Designing an antibody Fv against a PadR family regulator

The target is a PadR family transcriptional regulator from the TACK group, possibly a single domain of it: MGKPLERLKYSITLNNLWLYIIKLVKEKPMYSREIHKMIKEKFNIKTDIITVYSVLYRLEKGGFIKRSGNYRKYYELTEKGEKEFQEGLKVLENILIMLK

The starting Fv, with its heavy chain (HC) and light chain (LC) each numbered sequentially, is: VH: QVQLVQSGAEVKKPGSSVKVSCKASGYTYIYIIIHWVRQAPGQGLEWMGWIQIYYDVIQYNEKFKGRVTITADKSTSTAYMELSSLRSEDTAVYYCARSPEDYGYWGQGTTVTVSS VL: DIQMTQSPSSLSASVGDRVTITCKASQNIDYLLAWYQQKPGKAPKSLISSETTLASGVPSRFSGSGSGTDFTLTISSLQPEDFATYFCQQQSSPFVTFGQGTKVEIK

Predicted complex (target, then binder):
Amino acid sequence: MGKPLERLKYSITLNNLWLYIIKLVKEKPMYSREIHKMIKEKFNIKTDIITVYSVLYRLEKGGFIKRSGNYRKYYELTEKGEKEFQEGLKVLENILIMLK
Amino acid sequence: QVQLVQSGAEVKKPGSSVKVSCKASGYTYIYIIIHWVRQAPGQGLEWMGWIQIYYDVIQYNEKFKGRVTITADKSTSTAYMELSSLRSEDTAVYYCARSPEDYGYWGQGTTVTVSS
Amino acid sequence: DIQMTQSPSSLSASVGDRVTITCKASQNIDYLLAWYQQKPGKAPKSLISSETTLASGVPSRFSGSGSGTDFTLTISSLQPEDFATYFCQQQSSPFVTFGQGTKVEIK
Repeated sequence: MGKPLERLKYSITLNNLWLYIIKLVKEKPMYSREIHKMIKEKFNIKTDIITVYSVLYRLEKGGFIKRSGNYRKYYELTEKGEKEFQEGLKVLENILIMLK
Repeated sequence: QVQLVQSGAEVKKPGSSVKVSCKASGYTYIYIIIHWVRQAPGQGLEWMGWIQIYYDVIQYNEKFKGRVTITADKSTSTAYMELSSLRSEDTAVYYCARSPEDYGYWGQGTTVTVSS
Repeated sequence: DIQMTQSPSSLSASVGDRVTITCKASQNIDYLLAWYQQKPGKAPKSLISSETTLASGVPSRFSGSGSGTDFTLTISSLQPEDFATYFCQQQSSPFVTFGQGTKVEIK
């Protein structure tokens, strides 16, 4: 379906967009349009806004992020989300160690 | 690349239902969003809803008052749109499409004709 | 619901003309606007996403501009293959809406 390197890039970016979303909302509460824009600006990942909506929906349903602020328009990281993110980073680090 | 292939044309009587399929091929990632859009003869585009196939996350256009059901089979990367209680004004070409930021491909269209 | 209003609804132009089509949103949609081209009997084709980004294979004579509520599609030098109907679309909410379309005809 494309070169092995391209498949790897998709696997660690678009197929795991939650990592980048959590990294962003960890820094400050954000709303969906801001998250979409910052994914491109900070990580150079091009995605559509509806993909961002769907991942945010799943993350909120799972308790990894929550709505915050007046009018509940911002997303912020939960303790569960922070733990999941740190475990995700461990997985990536261990894989890199094993492959070196 | 990604292709969207839809099921064939259908002729239906008022009051019946139609189910249109849209098979997506060539994907290398799991976040496949499929939109359903229809176009009556001589008319503009009318969005019906979208589905994220892997997580089964769905959004509908409320204008269809519960007549539309969008589903997916992620093992075959196929989305389905079912429209029930058909009326003559439901005669249209029904398209599945990807988001513009996601290559923006459209299926070939499925003509549904509702007549007695 | 976010309403998208295109103008004009139709226009006549000659090959080589500069053509502009506008799309106005009923509320701020930031940059979340797309443009499509549709020829008779065919499925729509994506031209521009995120206000200004050309889809792969779209000629550079097509450009998008605008902000917030007012957006413009420009064809800098109209070619014979550009006679078609053009639609704008917003995705600023989970509910998608299209403009009513602008038909570009041969003068």

Every structure and outcome here is a computed prediction, with no binding experiment behind it.

1. HC Trp50 rests against target Ile50, so what follows from HC Trp50Ser? The modelled interface deteriorates sharply, and the starting design remains the current lead. No reliable pose emerges, perhaps because serine is too small and polar to cover that hydrophobic side chain.

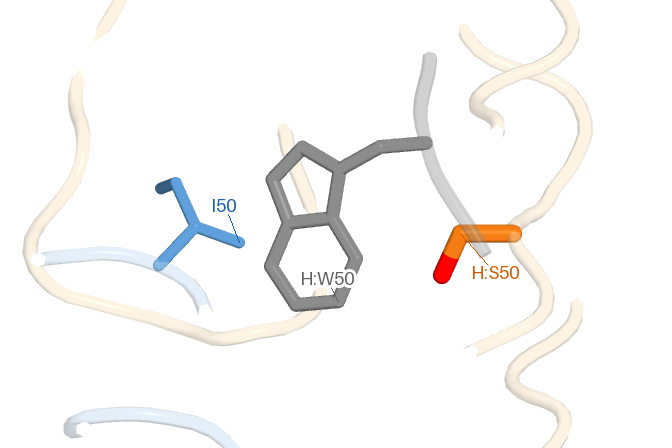
HC Trp50Ser beside target Ile50, with the old side chain gray, the new one orange and the target blue. These views use one predicted model apiece and draw its polar contacts as dashes; the text follows the consensus of the predictions, so the two can differ.

2. What about LC Tyr31Lys, where the tyrosine hydrogen-bonds to target His36 and the backbone of Arg33 and Lys37? It is predicted to strengthen binding and becomes the current lead. The lysine finds no lasting partner, but the Fv shifts: HC Trp50 and HC Gln59 reach target Tyr53, and HC Asp102 leaves the like-charged target Asp48. The benefit probably comes from this repositioning.

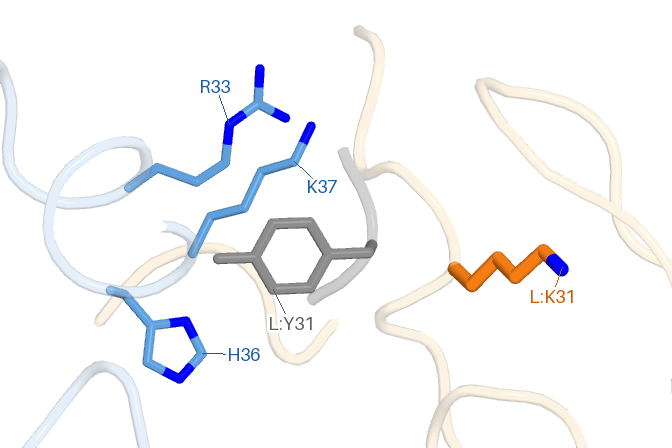
LC Tyr31Lys with target Arg33, His36 and Lys37.

3. LC Pro94 lies against target Tyr53; how does an aromatic ring fare there, in LC Pro94Phe? Predicted binding weakens greatly. The complex has no dependable arrangement, suggesting that the loop needs proline's compact, rigid shape.

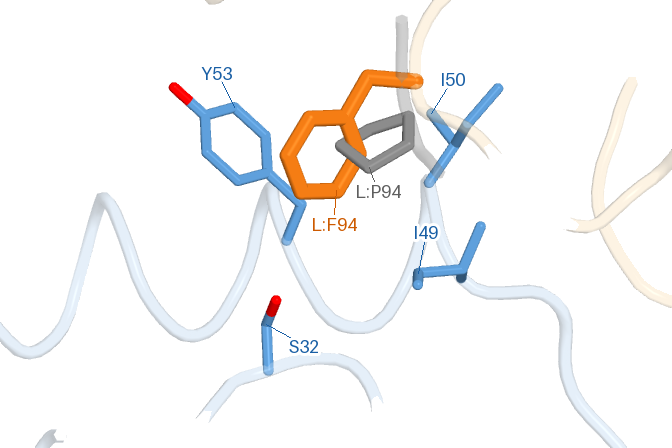
LC Pro94Phe with target Ile49, Ile50 and Tyr53.

4. What does HC Tyr55Asn do, given that the tyrosine touches target Ser54, Val55 and Arg58 and hydrogen-bonds to the Leu14 backbone? The modelled interface deteriorates severely. The Fv cannot be placed with confidence, and asparagine is probably too short to bridge those residues.

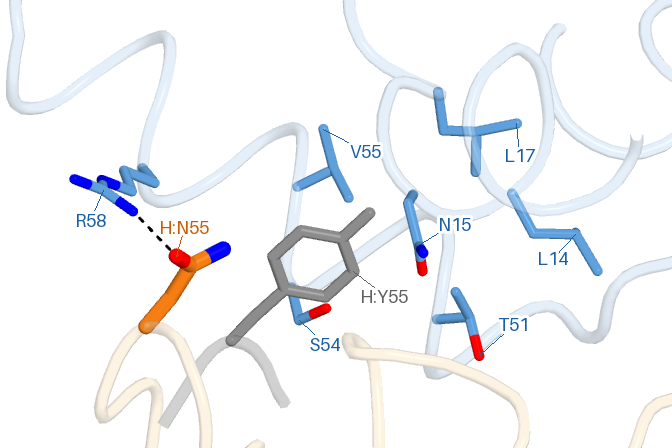
HC Tyr55Asn with target Leu14, Ser54, Val55 and Arg58.

5. LC Ser93 only grazes target Ile49, so what comes of adding a methyl group with LC Ser93Thr? Predicted binding is about the same, and the current lead stays. Threonine brushes target Ile50 and Tyr53 in a shifted pose, where a salt bridge from LC Asp30 to target Arg33 may offset packing lost by HC Trp50 and HC Tyr55.

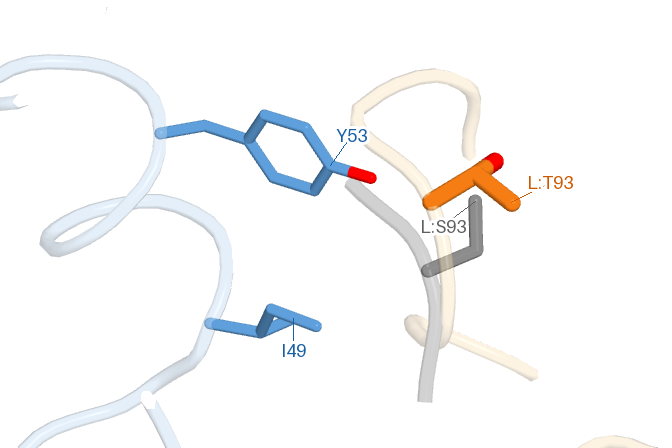
LC Ser93Thr with target Ile49 and Tyr53.

6. And HC Ile30Ala, which trims a side chain in faint contact with target Tyr10? The modelled interface holds level, and the substitution is not kept. Alanine lightly touches target Tyr10 and Asn15, so the larger side chain apparently adds little.

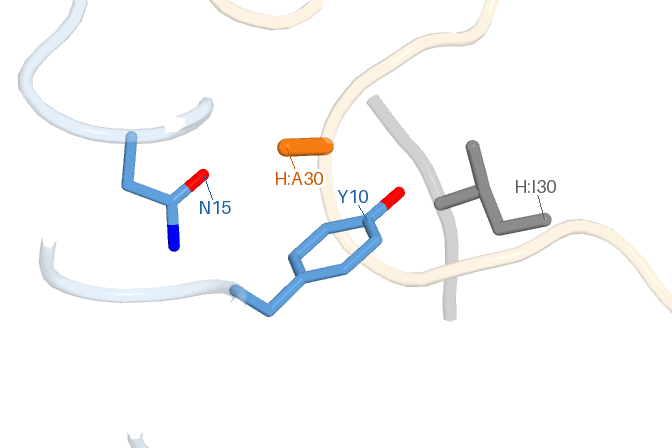
HC Ile30Ala near target Tyr10 and Asn15, with the old binder overlaid on the new pose.

7. HC Glu101 sits against target Lys46; what happens when HC Glu101Gln neutralizes it? This candidate is predicted to weaken binding. Glutamine only skims target Lys46, Asp48 and nearby residues, while HC Tyr55 loses some packing. Attraction between the acid and the lysine may have been useful.

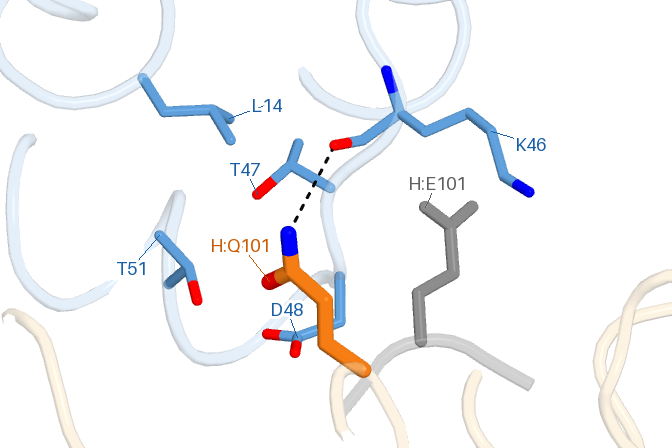
HC Glu101Gln with target Leu14, Lys46, Thr47, Asp48 and Thr51.

8. How does HC Ile33Lys play out where the isoleucine meets target Ile50? The modelled interface deteriorates badly. No trustworthy pose results, plausibly because burying a charge against a hydrophobic patch is costly.

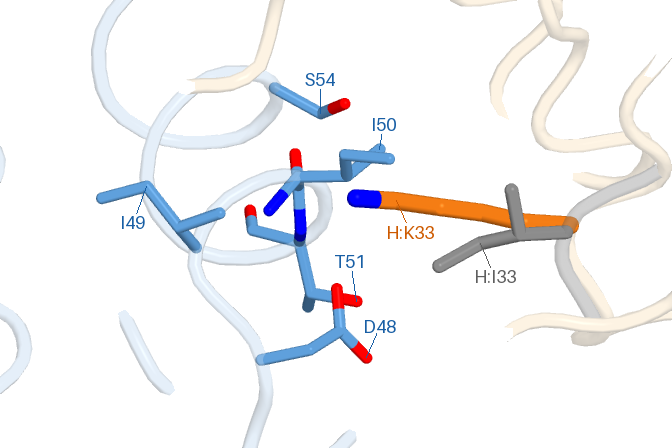
HC Ile33Lys overlaid on the earlier pose, near target Asp48, Ile50 and Thr51.

9. What of HC Ile33Pro/HC Tyr55Ile/LC Ser92Asn, which alters the contact with target Ile50, the bridge from target Leu14 to Arg58, and a faint touch on target Arg33 and Ile49? Predicted binding falls steeply. In a shifted pose, proline still meets target Ile50 and asparagine hydrogen-bonds to Arg33, but isoleucine loses Leu14 and Val55. That loss may matter, though no single substitution can be blamed.

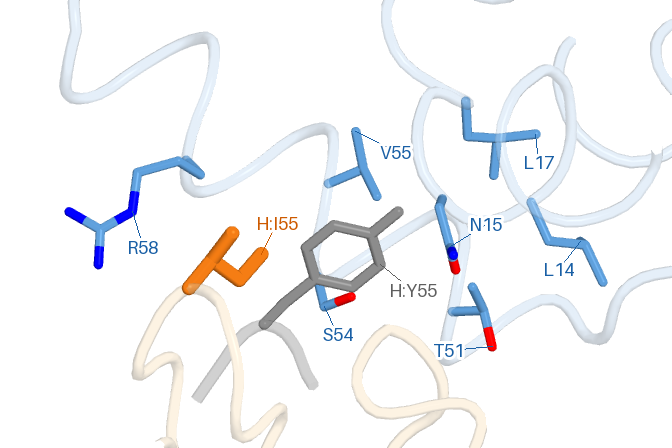
HC Tyr55Ile with target Leu14, Ser54, Val55 and Arg58.

10. Suppose the same bridging tyrosine changes along with residues that graze target Tyr10 and Ile49: how does HC Ile30Thr/HC Tyr55Thr/LC Ser93Pro do? The modelled interface deteriorates. The Fv moves, HC Thr30 hydrogen-bonds to target Asn15, and LC Pro93 nestles against target Ile49, Ile50 and Tyr53. HC Thr55 keeps only target Arg58, a loss that may outweigh those gains.

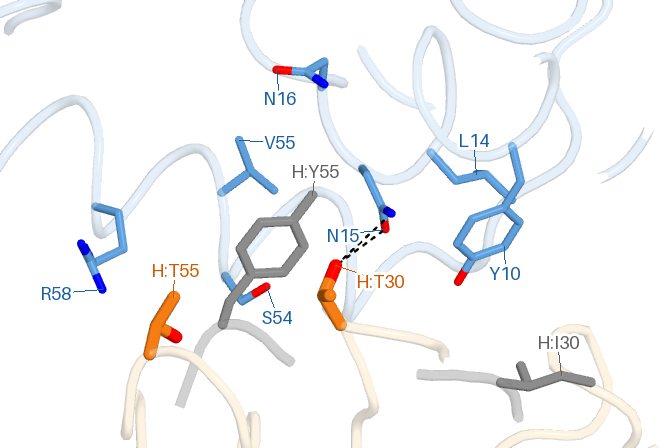
HC Tyr55Thr/HC Ile30Thr with target Tyr10, Leu14, Asn15 and Arg58.

11. LC Ser92 hardly reaches target Arg33 and Ile49; what if LC Ser92Gly removes its side chain? The modelled interface improves, making this candidate the current lead. The pose adjusts, and the glycine backbone hydrogen-bonds to target Arg33 and Tyr53. Glycine's conformational freedom probably lets the loop present its backbone to both.

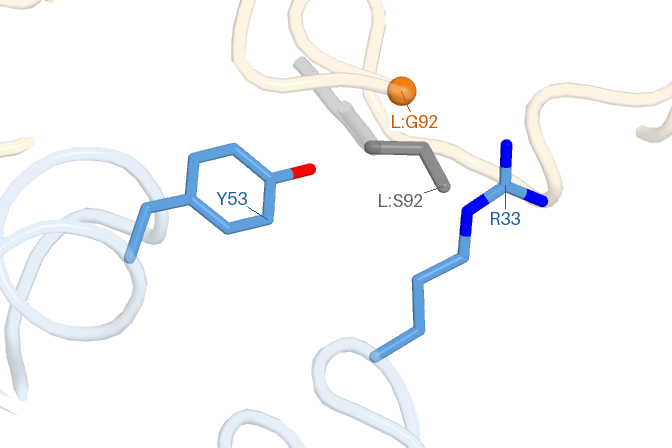
LC Ser92Gly with target Arg33 and Tyr53.

12. LC Asn28 hydrogen-bonds to target Arg33 through its backbone, so what does LC Asn28Tyr change? It is predicted to weaken binding. The backbone bond survives, and the contacts offer no explanation.

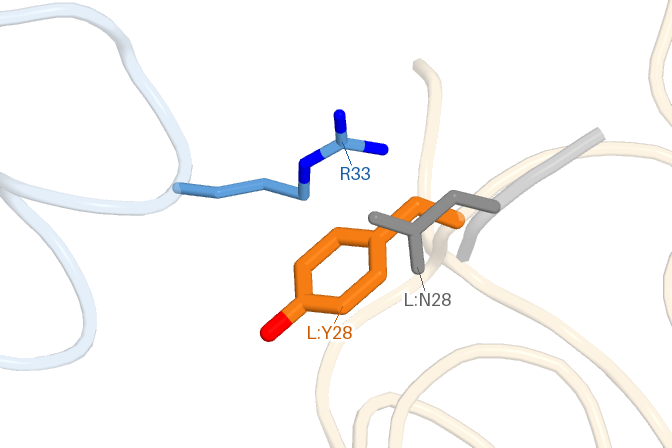
LC Asn28Tyr beside target Arg33.

13. How does a small side chain serve in place of the proline against target Tyr53, in LC Pro94Ala? Predicted binding is much weaker. Alanine still touches that tyrosine, but LC Gln91 loses its hold on target Ile50 and Tyr53. Taken with the phenylalanine result, this suggests that proline shapes the surrounding loop.

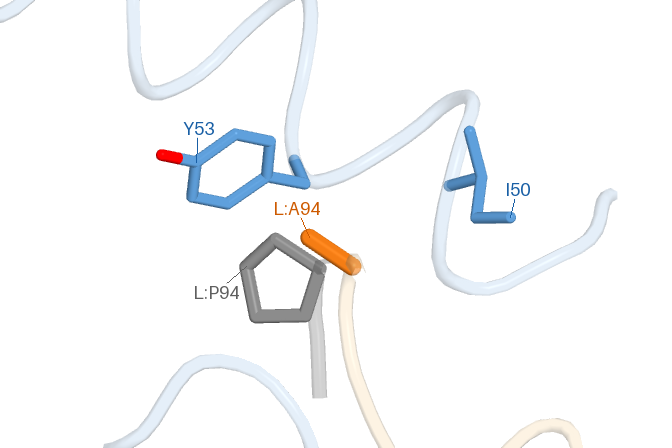
LC Pro94Ala with target Ile50 and Tyr53.

14. What results from HC Ser99Gly/LC Gly92Tyr/LC Pro94His, where the serine touches target Asp48, the glycine bonds to Arg33 and Tyr53, and the proline meets Tyr53? The modelled interface deteriorates greatly. In the altered pose, HC Gly99 has no stable contact, LC Tyr92 leans on target Arg33 without either backbone bond, and LC His94 touches target Ile50 and Tyr53. A distorted LC loop is a plausible cause, but the effects cannot be separated.

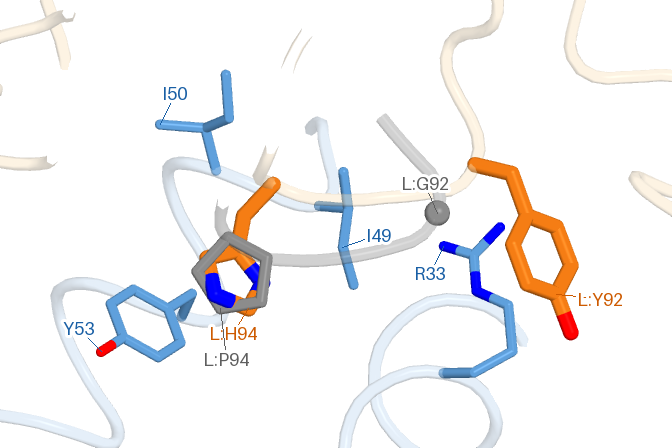
LC Gly92Tyr/LC Pro94His with target Arg33, Ile50 and Tyr53.

15. With HC Tyr31 against target Leu14, Asn15, Thr51 and Val55, HC Glu101 now against target Asp48, and LC Gln91 on target Ile50 and Tyr53, what does HC Tyr31Asp/HC Glu101Asp/LC Gln91Ser bring? The combination is predicted to strengthen binding and becomes the current lead. HC Asp31 makes only glancing contacts, HC Asp101 lies near the like-charged target Asp48, and LC Ser91 retains the backbone bond to target Tyr53. Elsewhere, HC Gln52 gains a hydrogen bond to target Thr51 and HC Tyr54 reaches target Asn15. Smaller side chains may let their neighbours settle in, though the credit belongs to the set.

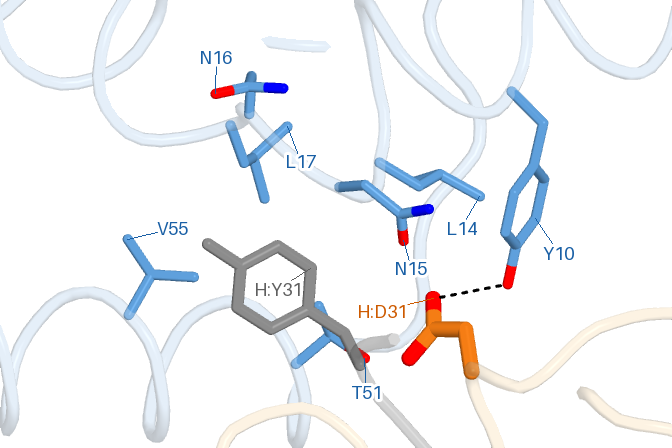
HC Tyr31Asp with target Leu14, Asn15, Thr51 and Val55.

16. What about LC Ile29Val/LC Asp30Asn/LC Ser93Asp, where the isoleucine brushes target Arg33, the aspartate forms a salt bridge with it, and the serine backbone bonds to target Tyr53? The modelled interface deteriorates. Asparagine touches the arginine without a salt bridge, and the other two positions lose steady contact. The missing charge pair probably contributes, although it is not tested alone.

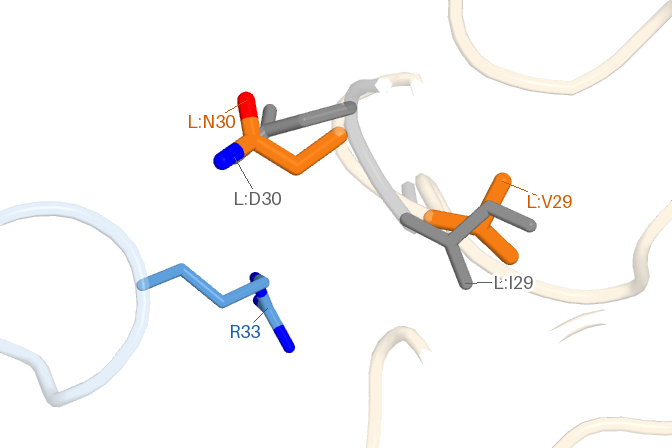
LC Asp30Asn/LC Ile29Val beside target Arg33.

The best design is candidate 15, which carries HC Tyr31Asp/HC Glu101Asp/LC Tyr31Lys/LC Gln91Ser/LC Ser92Gly. Its interface is confidently modelled, and it is predicted to bind far better than the start.

Its sequence is: VH: QVQLVQSGAEVKKPGSSVKVSCKASGYTYIDIIIHWVRQAPGQGLEWMGWIQIYYDVIQYNEKFKGRVTITADKSTSTAYMELSSLRSEDTAVYYCARSPDDYGYWGQGTTVTVSS VL: DIQMTQSPSSLSASVGDRVTITCKASQNIDKLLAWYQQKPGKAPKSLISSETTLASGVPSRFSGSGSGTDFTLTISSLQPEDFATYFCQQSGSPFVTFGQGTKVEIK

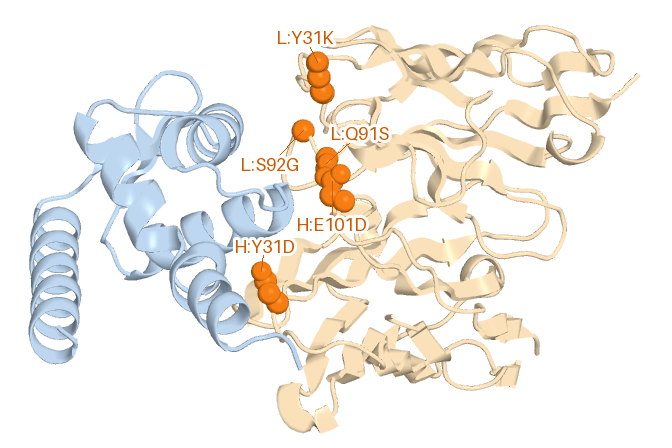
The final complex, with the target pale blue, the binder pale orange and the side chains that differ from the start as orange spheres.

What, then, does this target want? The predictions favor hydrophobic cover for target Ile50 from HC Ile33 and HC Trp50, and a long, hydrogen-bonding aromatic, HC Tyr55, spanning target Leu14 to Arg58. Around target Tyr53, they favor backbone hydrogen bonds from LC positions 91 to 93, with flexible LC Gly92 and rigid LC Pro94. Acidic side chains appear preferable at LC position 30, opposite target Arg33, and at HC position 101, despite nearby target Asp48.

They disfavor small polar or charged residues over target Ile50, shortening HC Tyr55, replacing LC Pro94 and putting tyrosine at LC position 28. Yet a side chain rich in contacts is not always needed: the best design gives up Tyr31 on both chains, so each substitution is best judged by how the whole modelled interface settles around it.